# Fitting a minibinder to the ATP synthase epsilon chain

The surface this binder covers is built mainly from strands, with hydrophobic side chains bordered by loops and charged groups. It belongs to the ATP synthase epsilon chain of a Dadabacteria bacterium, and the binder is a helical protein of 87 residues.

Target sequence: MTEISTLAEKLRLKIITPEKLVFDGEVEELVAPGQMGEFGVLPGHVPFLSVLFPGRLRFRTEESGENTLIIHGGLADVKDDTISILTDQSENPEEVDVSAAKKDAEAFQKELDELQDAEPSQREELDKKLRIARARAGE

Starting binder: QEFFEEVEELSGEDRREWFMELMADAVQDHLDEFQGEPPENENRAELEGDDAIVVRINGKEKEFTLEEVSSIVELFQEILDWIRENQ

This is the structural model for those sequences.
């Protein structure tokens, strides 16, 4: 059996809010909710900086396999095989009320569908609430 | 016991400073992508105190705080908009 455990440099992930360090460790990959859809980061990824929408952040570690976290938007800063995720808030998907979140998502979607001639900021705020509710719901 | 409680309370403010420092680093990384000439491009982003980022570009300077916005994404977008306007 061939040991090809380190073909590329390792990826270091830090997830932080203004109030706490959520995660700091080595990961095999990260999938994040970007503005243009989900994007992935592997060791050797080129440097880049991106805004994240509210959604589910997924990452894989050797020790625990796949991990999922709900984030309320943020930034991803990738450089030197280190990913820094800065977010306002994170939530453990196992601790959210999925049924309530589905109900919230339906209500927010209805509000968005009925919104007319609204200022862009009103639409953006509702869209953020909808994205958070969908992330909680597993959608 | 009281000593433990006092230490824990102080760590909260240090943690905000740490977050804001990481935020300033992210803005600096963005500035570095501009690839300007070194003597004419002294663009920087620095943490000021424990709660503000001061951004300097092309001889202009502005301070941004998390307290002035509703989210870190809004803060970052305001910084990027200001950079665009002044580059």
């Amino acid at each position: 059996m061939t040991e090809i455990s380190t073909l590329a440099e390792k990826l270091r992930l830090k997830i932080i809010t203004p109030e706490k360090l959520v995660f700091d460790g080595e990961v095999e990959e990260l999938v994040a909710p970007g503005q243009m859809g989900e994007f992935g980061v592997l060791p050797g990824h080129v440097p880049f900086l991106s805004v994240l929408f509210p959604g589910r952040l997924r990452f894989r570690t050797e020790e625990s396999g796949e991990n999922t976290l709900i984030i309320h938007g943020g930034l991803a800063d990738v450089k030197d095989d280190t990913i820094s995720i800065l977010t306002d808030q994170s939530e453990n998907p196992e601790e959210v009320d999925v049924s309530a979140a589905k109900k919230d998502a339906e209500a927010f979607q209805k509000e968005l569908d009925e919104l007319q001639d609204a200022e862009p900021s009103q639409r953006e705020e509702l869209d953020k609430k909808l994205r958070i509710a969908r992330a909680r719901a597993g959608e | 016991q009281e000593f433990f409680e006092e230490v824990e309370e102080l760590s909260g403010e240090d943690r905000r400073e740490w977050f804001m420092e990481l935020m300033a680093d992210a803005v600096q990384d963005h500035l570095d992508e501009f690839q300007g000439e070194p003597p004419e491009n002294e663009n920087r982003a620095e943490l000021e105190g424990d709660d503000a980022i001061v951004v300097r570009i092309n001889g202009k300077e502005k301070e941004f705080t998390l307290e002035e916005v509703s989210s870190i994404v809004e803060l970052f977008q305001e910084i990027l908009d200001w950079i665009r306007e002044n580059q």

All structures and binding outcomes here are computed, not measured. Each mutant is made from the running best and compared with it, and its substitutions carry forward only where stated. Target residues are labelled as such; all others are the binder's.

## Helix 2 and the target's strands

Mutant 1. F19 rests on target I16, T17, P18 and L86, and L22 on target I16. What follows from F to L at position 19 and L to S at position 22?

Prediction: Binding is expected to be far weaker. No reliable bound arrangement emerges, plausibly because both substitutions remove hydrophobic bulk from the same patch.

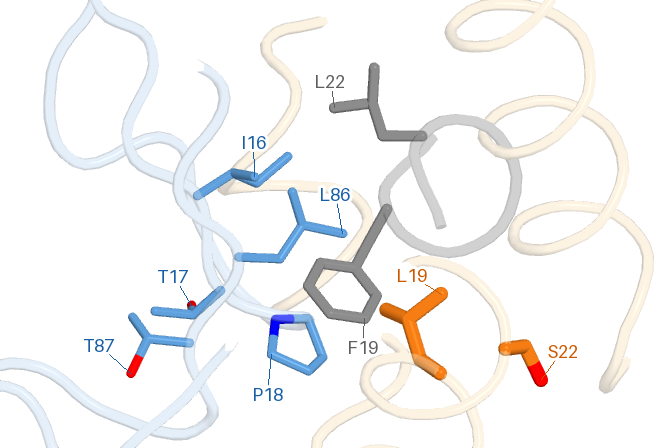
F to L at 19 and L to S at 22, overlaid on the earlier pose near target I16, P18 and L86, with old side chains gray, new ones orange and target residues blue. Here and below, any dashes link polar atoms that lie close in one sampled model; the text counts only contacts that most of the models share.

Mutant 2. R15 lies against target E19, and loop residue L66 against target P18. How do R to I at position 15 and L to I at position 66 fare?

Prediction: The mutant ranks far worse and cannot be placed with confidence. Losing a long, positive side chain beside a glutamate may contribute.

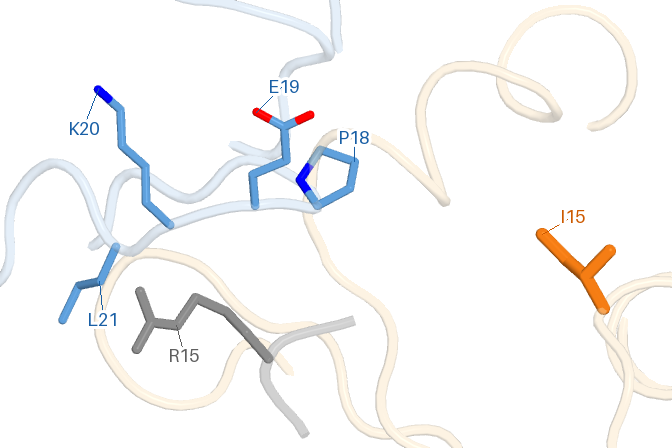
R to I at 15, overlaid on the earlier pose near target E19 and K20.

Mutant 3. M23 touches target L75 and L86, and A26 touches target D77. What happens with M to F at position 23 and A to T at position 26?

Prediction: The pair is predicted to strengthen binding and is kept. F23 meets the same leucines, while T26 adds target L49. An aromatic ring may cover the leucines more fully, though either substitution could be responsible.

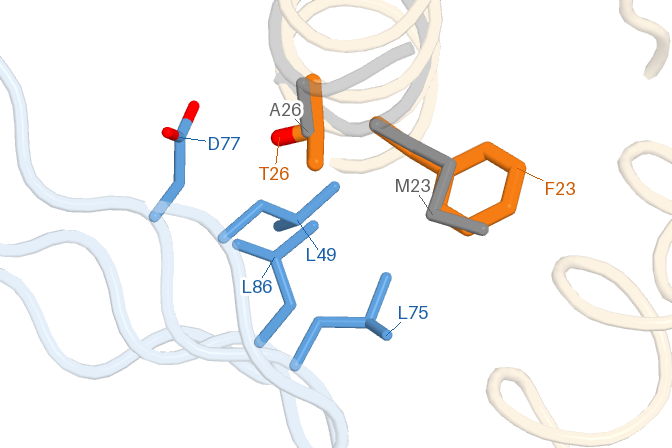
M to F at 23 and A to T at 26, with target L49, L75, D77 and L86.

## Around the target's P18 and D88 loops

Mutant 4. F19 covers target I16, T17, P18 and L86; I72, in helix 3, contacts target T87 and D88, with a backbone hydrogen bond to the latter. What about F to N at position 19 and I to H at position 72?

Prediction: The calculation strongly disfavors them and yields no trustworthy complex. Polar groups probably make poor replacements for these hydrophobic packing surfaces.

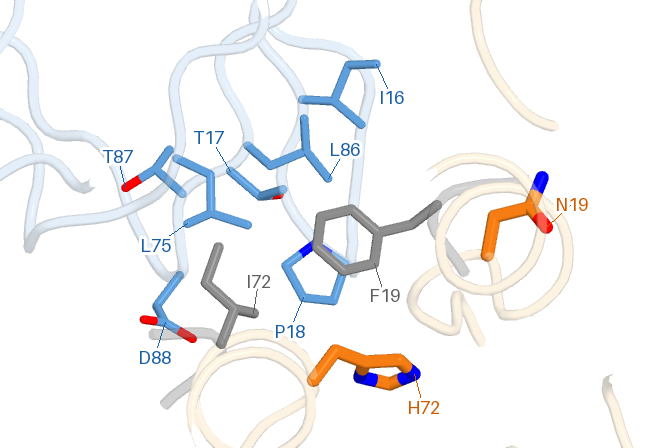
F to N at 19 and I to H at 72, overlaid on the earlier pose near target I16, L86 and D88.

Mutant 5. L66 contacts target P18, while loop residue S71 grazes target D88 and K128. What do L to H at position 66 and S to A at position 71 do?

Prediction: Predicted binding is much weaker, and the binder's placement is uncertain. Such sparse contacts explain little; the binder's loop may be disturbed.

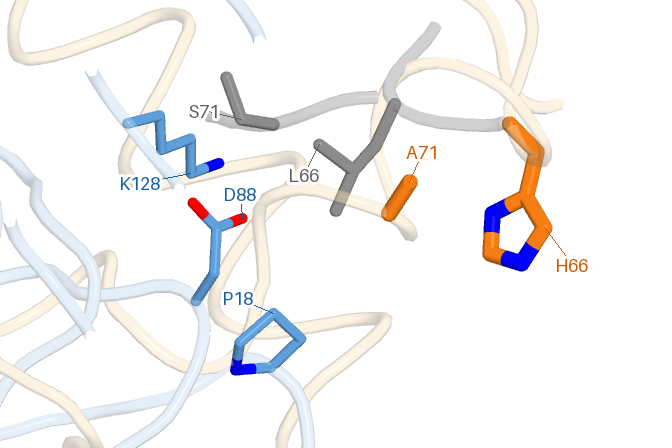
L to H at 66 and S to A at 71, overlaid on the earlier pose near target P18, D88 and K128.

Mutant 6. R15 meets target E19, and L22 now meets target I16 and L86. How do R to Q at position 15 and L to H at position 22 compare?

Prediction: They rank far worse, with no dependable pose. Likely costs are the lost charge beside glutamate and a polar ring facing hydrophobic residues.

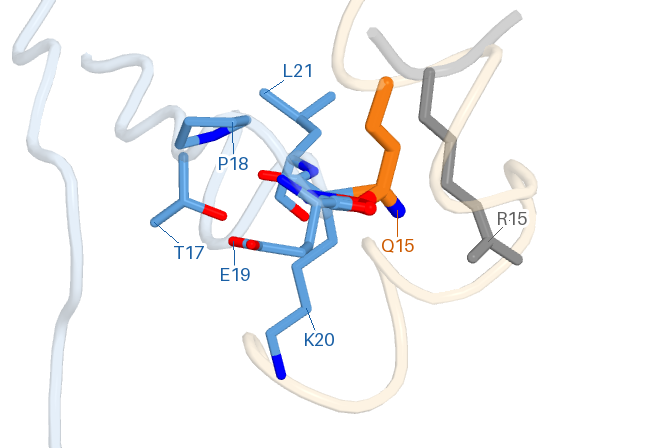
R to Q at 15, with target P18, E19 and K20.

Mutant 7. E6, in helix 1, brushes target K20 and L21; I72 sits on target T87 and D88. What results from E to N at position 6 and I to F at position 72?

Prediction: The pair is predicted to weaken binding. N6 has no lasting contact, and F72 keeps the backbone bond but trades target T87 for target P18. The binder shifts, perhaps to accommodate the ring, and T26, D29 and L66 lose packing contacts while V73 and Q77 gain them.

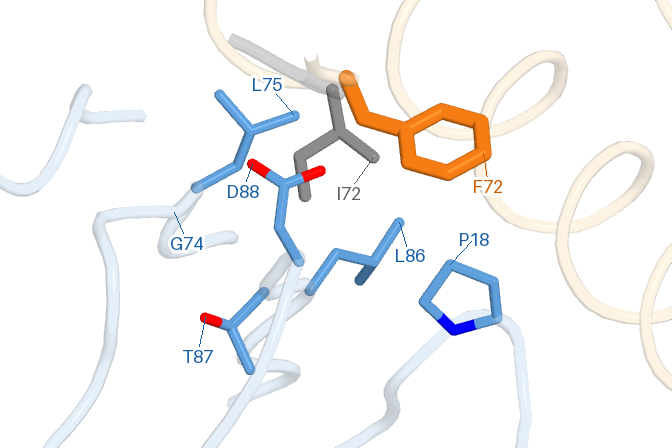
I to F at 72, with target P18, T87 and D88.

## The strands around target L75 and D77

Mutant 8. T26 touches target L49 and D77, while loop residue D50 has no steady partner. What is the effect of T to A at position 26 and D to K at position 50?

Prediction: The mutant ranks better and becomes the running best. A26 touches only target D77, and K50 remains unengaged. The contacts do not explain the gain.

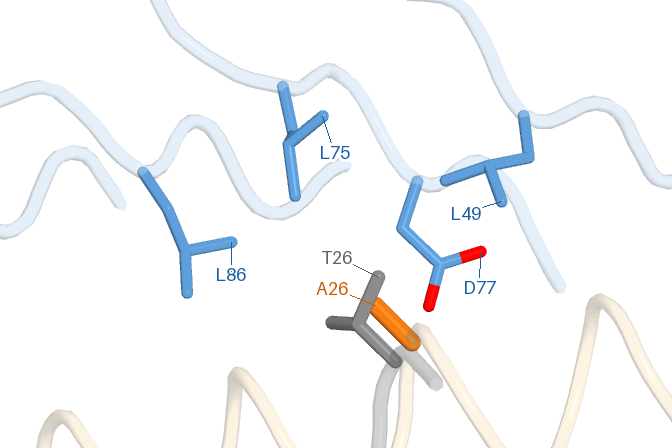
T to A at 26, with target L49 and D77.

Mutant 9. F4 lacks a steady contact, L22 meets target I16 and L86, D29 forms a salt bridge with target K79, and L66 meets target P18. What follows from F to L at position 4, L to F at 22, D to S at 29 and L to I at 66?

Prediction: The set is strongly disfavored by the calculation. L4 reaches target L21 and D24, F22 exchanges target L86 for target K14, S29 hydrogen-bonds to target K79, and I66 disengages. A poor fit for the larger F22 is one possible cause.

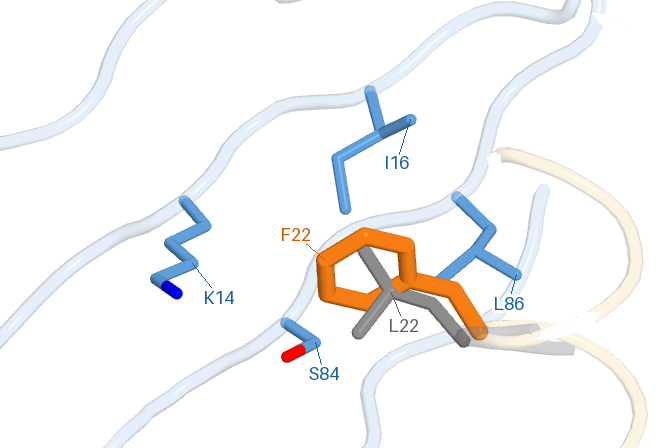
L to F at 22, with target K14, I16 and L86.

Mutant 10. F4 has no regular partner, while F76, in helix 3, covers target L49, V51 and L75. How do F to H at position 4 and F to N at position 76 fare?

Prediction: Predicted binding is weaker. H4 stays unengaged; N76 hydrogen-bonds to the backbone of target S50 but loses target L49, and F23 loses target L86. The new bond probably does not repay the lost hydrophobic packing.

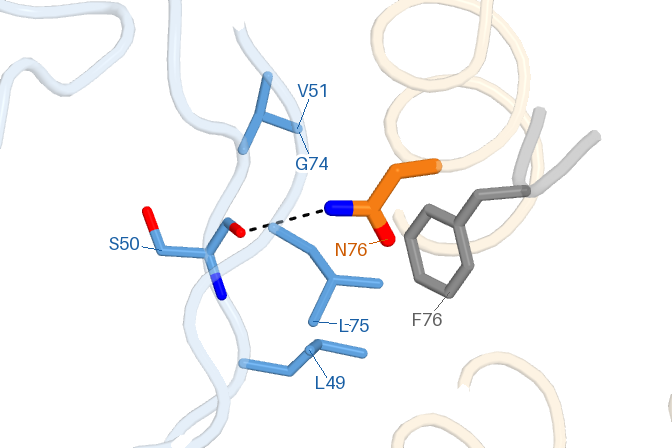
F to N at 76, with target L49, S50, V51 and L75.

Mutant 11. F23 spans target L75 and L86, and D25 skims target D77. What happens with F to I at position 23 and D to Y at position 25?

Prediction: The mutant ranks far worse. I23 retains only target L75, and Y25 finds no stable contact. The shorter, branched isoleucine may be unable to bridge both leucines.

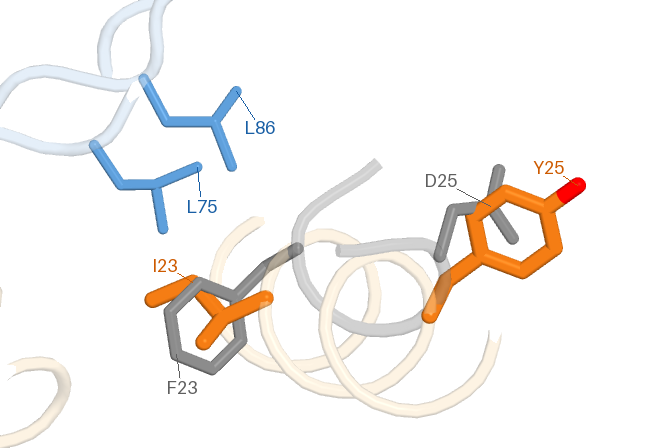
F to I at 23 and D to Y at 25, with target L75 and L86.

## Helix 3 and the interface edges

Mutant 12. F76 covers target L49, V51 and L75; L80, a turn farther along, makes no steady contact. What do F to A at position 76 and L to M at position 80 do?

Prediction: The calculation favors the pair, which carries forward. The binder shifts, A76 keeps target V51, and M80 covers target L49 and V51. F4 also gains target L21, and E33 target P47. A small residue at 76 may let the helix resettle while flexible methionine takes over the packing.

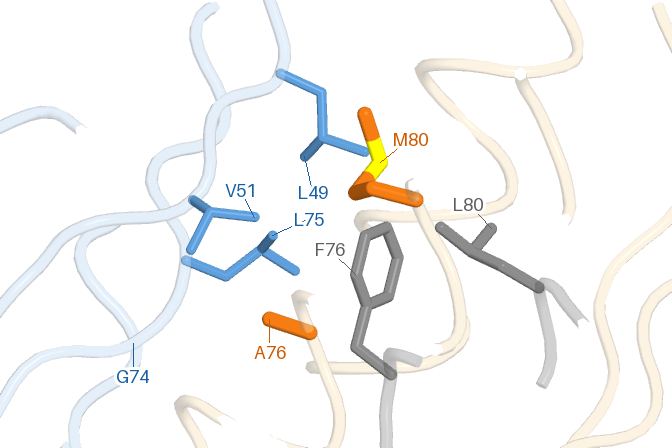
F to A at 76 and L to M at 80, with target L49, V51 and L75.

Mutant 13. V7 grazes target E19 and K20, Q77 touches target V51, and E8 and S70 lack steady contacts. What about V to Y at position 7, E to D at 8, S to G at 70 and Q to R at 77?

Prediction: Predicted binding is stronger, and all are kept. Y7 lies against target I16 and K20 and hydrogen-bonds to the backbone of target T17. Salt bridges form from R77 to target E124 and from R16 to target E19. D8 brushes target L21, and G70 stays unengaged. The added packing and polar pairing probably share the credit.

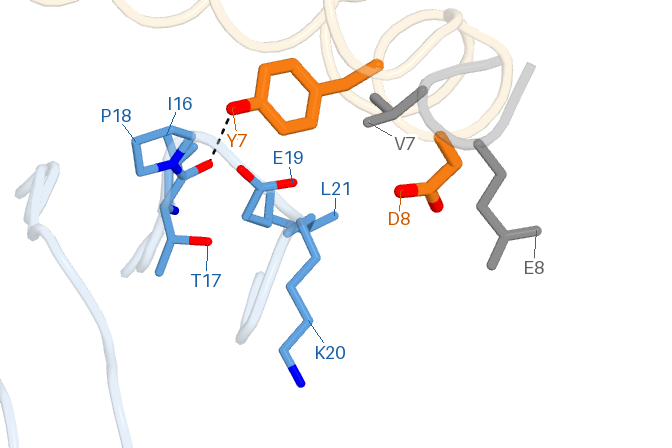
V to Y at 7 and E to D at 8, with target I16, T17, K20 and L21.

Mutant 14. F19 covers target I16, T17, P18 and L86; A26 meets target D77; V73 meets target G73 and D88; and M80 meets target L49 and V51. What results from F to L at position 19, A to P at 26, V to F at 73 and M to G at 80?

Prediction: These are predicted to weaken binding greatly. F73 gains broad contact, including target V51 through P54, but L19 loses target I16 and T17, and G80 disengages. P26 still touches target D77, though proline and glycine may also destabilize their helices.

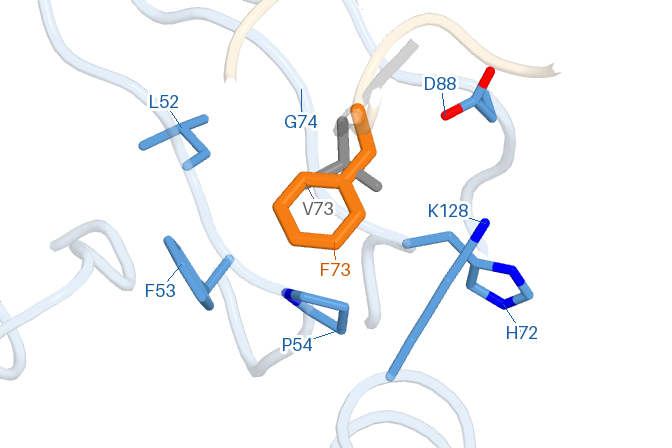
V to F at 73, with target L52, F53, P54 and K128.

Mutant 15. In helix 2, D29 pairs with target K79 but lies near the like-charged target D77, and E33 touches target P47. How do D to G at position 29 and E to R at position 33 compare?

Prediction: They rank better and join the running best. G29 gives up its contacts, while R33 extends across target P47 and F48. Relief of charge repulsion and arginine's longer reach may outweigh the lost salt bridge.

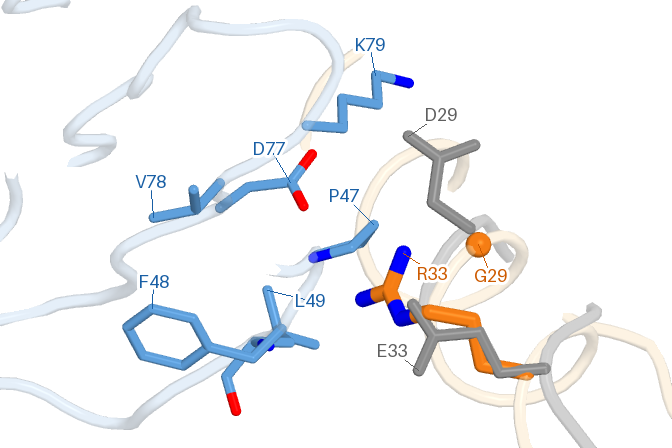
D to G at 29 and E to R at 33, with target P47, F48, D77 and K79.

## Helix 1 and its surroundings

Mutant 16. F4 touches target L21; Y7 engages target I16, T17, K20 and L21; F19 covers target I16 through P18 and L86; and A26 meets target D77. What follows from F to Y at position 4, Y to S at 7, F to N at 19 and A to I at 26?

Prediction: Predicted binding is far weaker. In a shifted pose, Y4 and N19 hydrogen-bond to the target backbone and I26 reaches target L86, but S7 disengages and N19 loses that leucine. The new bonds seem insufficient to replace the aromatic packing.

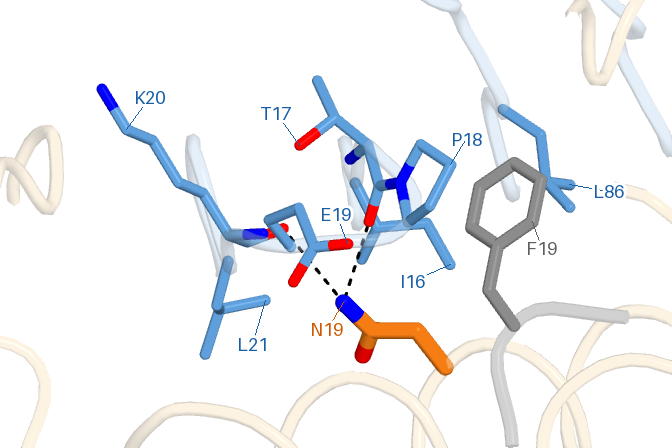
F to N at 19, with target I16, T17, K20 and L86.

Mutant 17. Loop residues F3 and Q35 have no steady target contacts. What happens with F to L at position 3 and Q to A at position 35?

Prediction: The ranking is essentially unchanged, and the running best stays. Neither new residue engages the target, which likely explains the result.

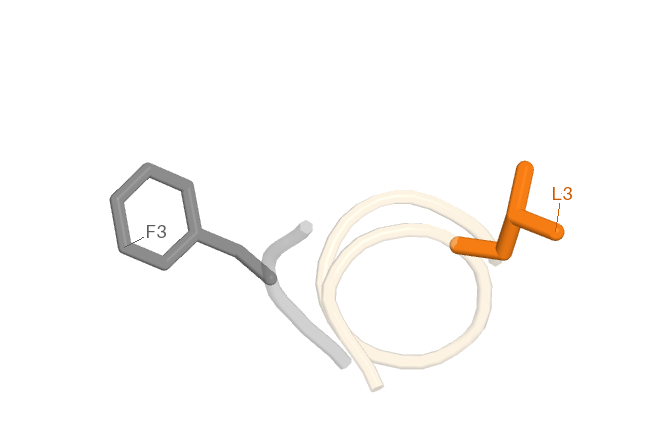
F to L at 3, with the old binder overlaid on the new pose and no target residue near enough to draw.

## What this target wants

Mutant 15 is the overall best. It ranks far above the starting design, and its interface is confidently predicted.

Final binder: QEFFEEYDELSGEDRREWFMELFADAVQGHLDRFQGEPPENENRAELEGKDAIVVRINGKEKEFTLEEVGSIVELAREIMDWIRENQ

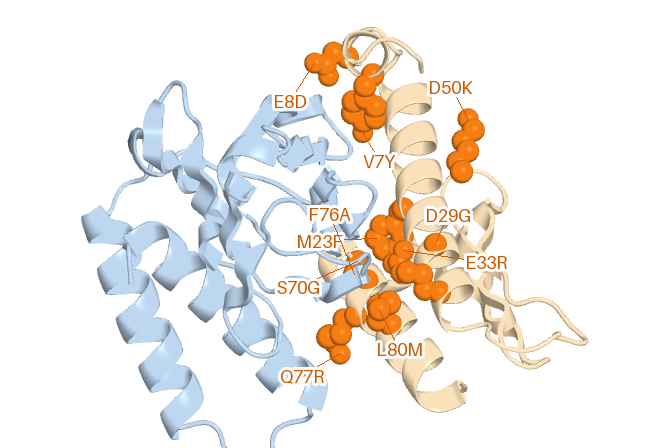
The final complex, with the target pale blue, the binder pale orange and side chains that differ from the start as orange spheres.

The predictions favor a hydrophobic center of F19, L22 and F23 over target I16, L75 and L86. Aromatic F4 and Y7 extend it toward target L21, with the tyrosine also bonding to the target backbone. On helix 3, they favor small A76 paired with flexible M80 over target L49 and V51, while aliphatic I72 and V73 make backbone hydrogen bonds to target D88.

At the edges, the favored design places R15 and R16 by target E19, R77 by target E124, and R33 over target P47 and F48. It has small, uncharged residues at 26 and 29.

The predictions argue against smaller or polar residues at 19, replacing R15, L22, L66 or I72, isoleucine at 23, and proline at 26 combined with glycine at 80. Every mutant carries several substitutions, so these preferences are inferred from combinations. New hydrogen bonds generally appear to be a poor trade for hydrophobic cover of the target's strands.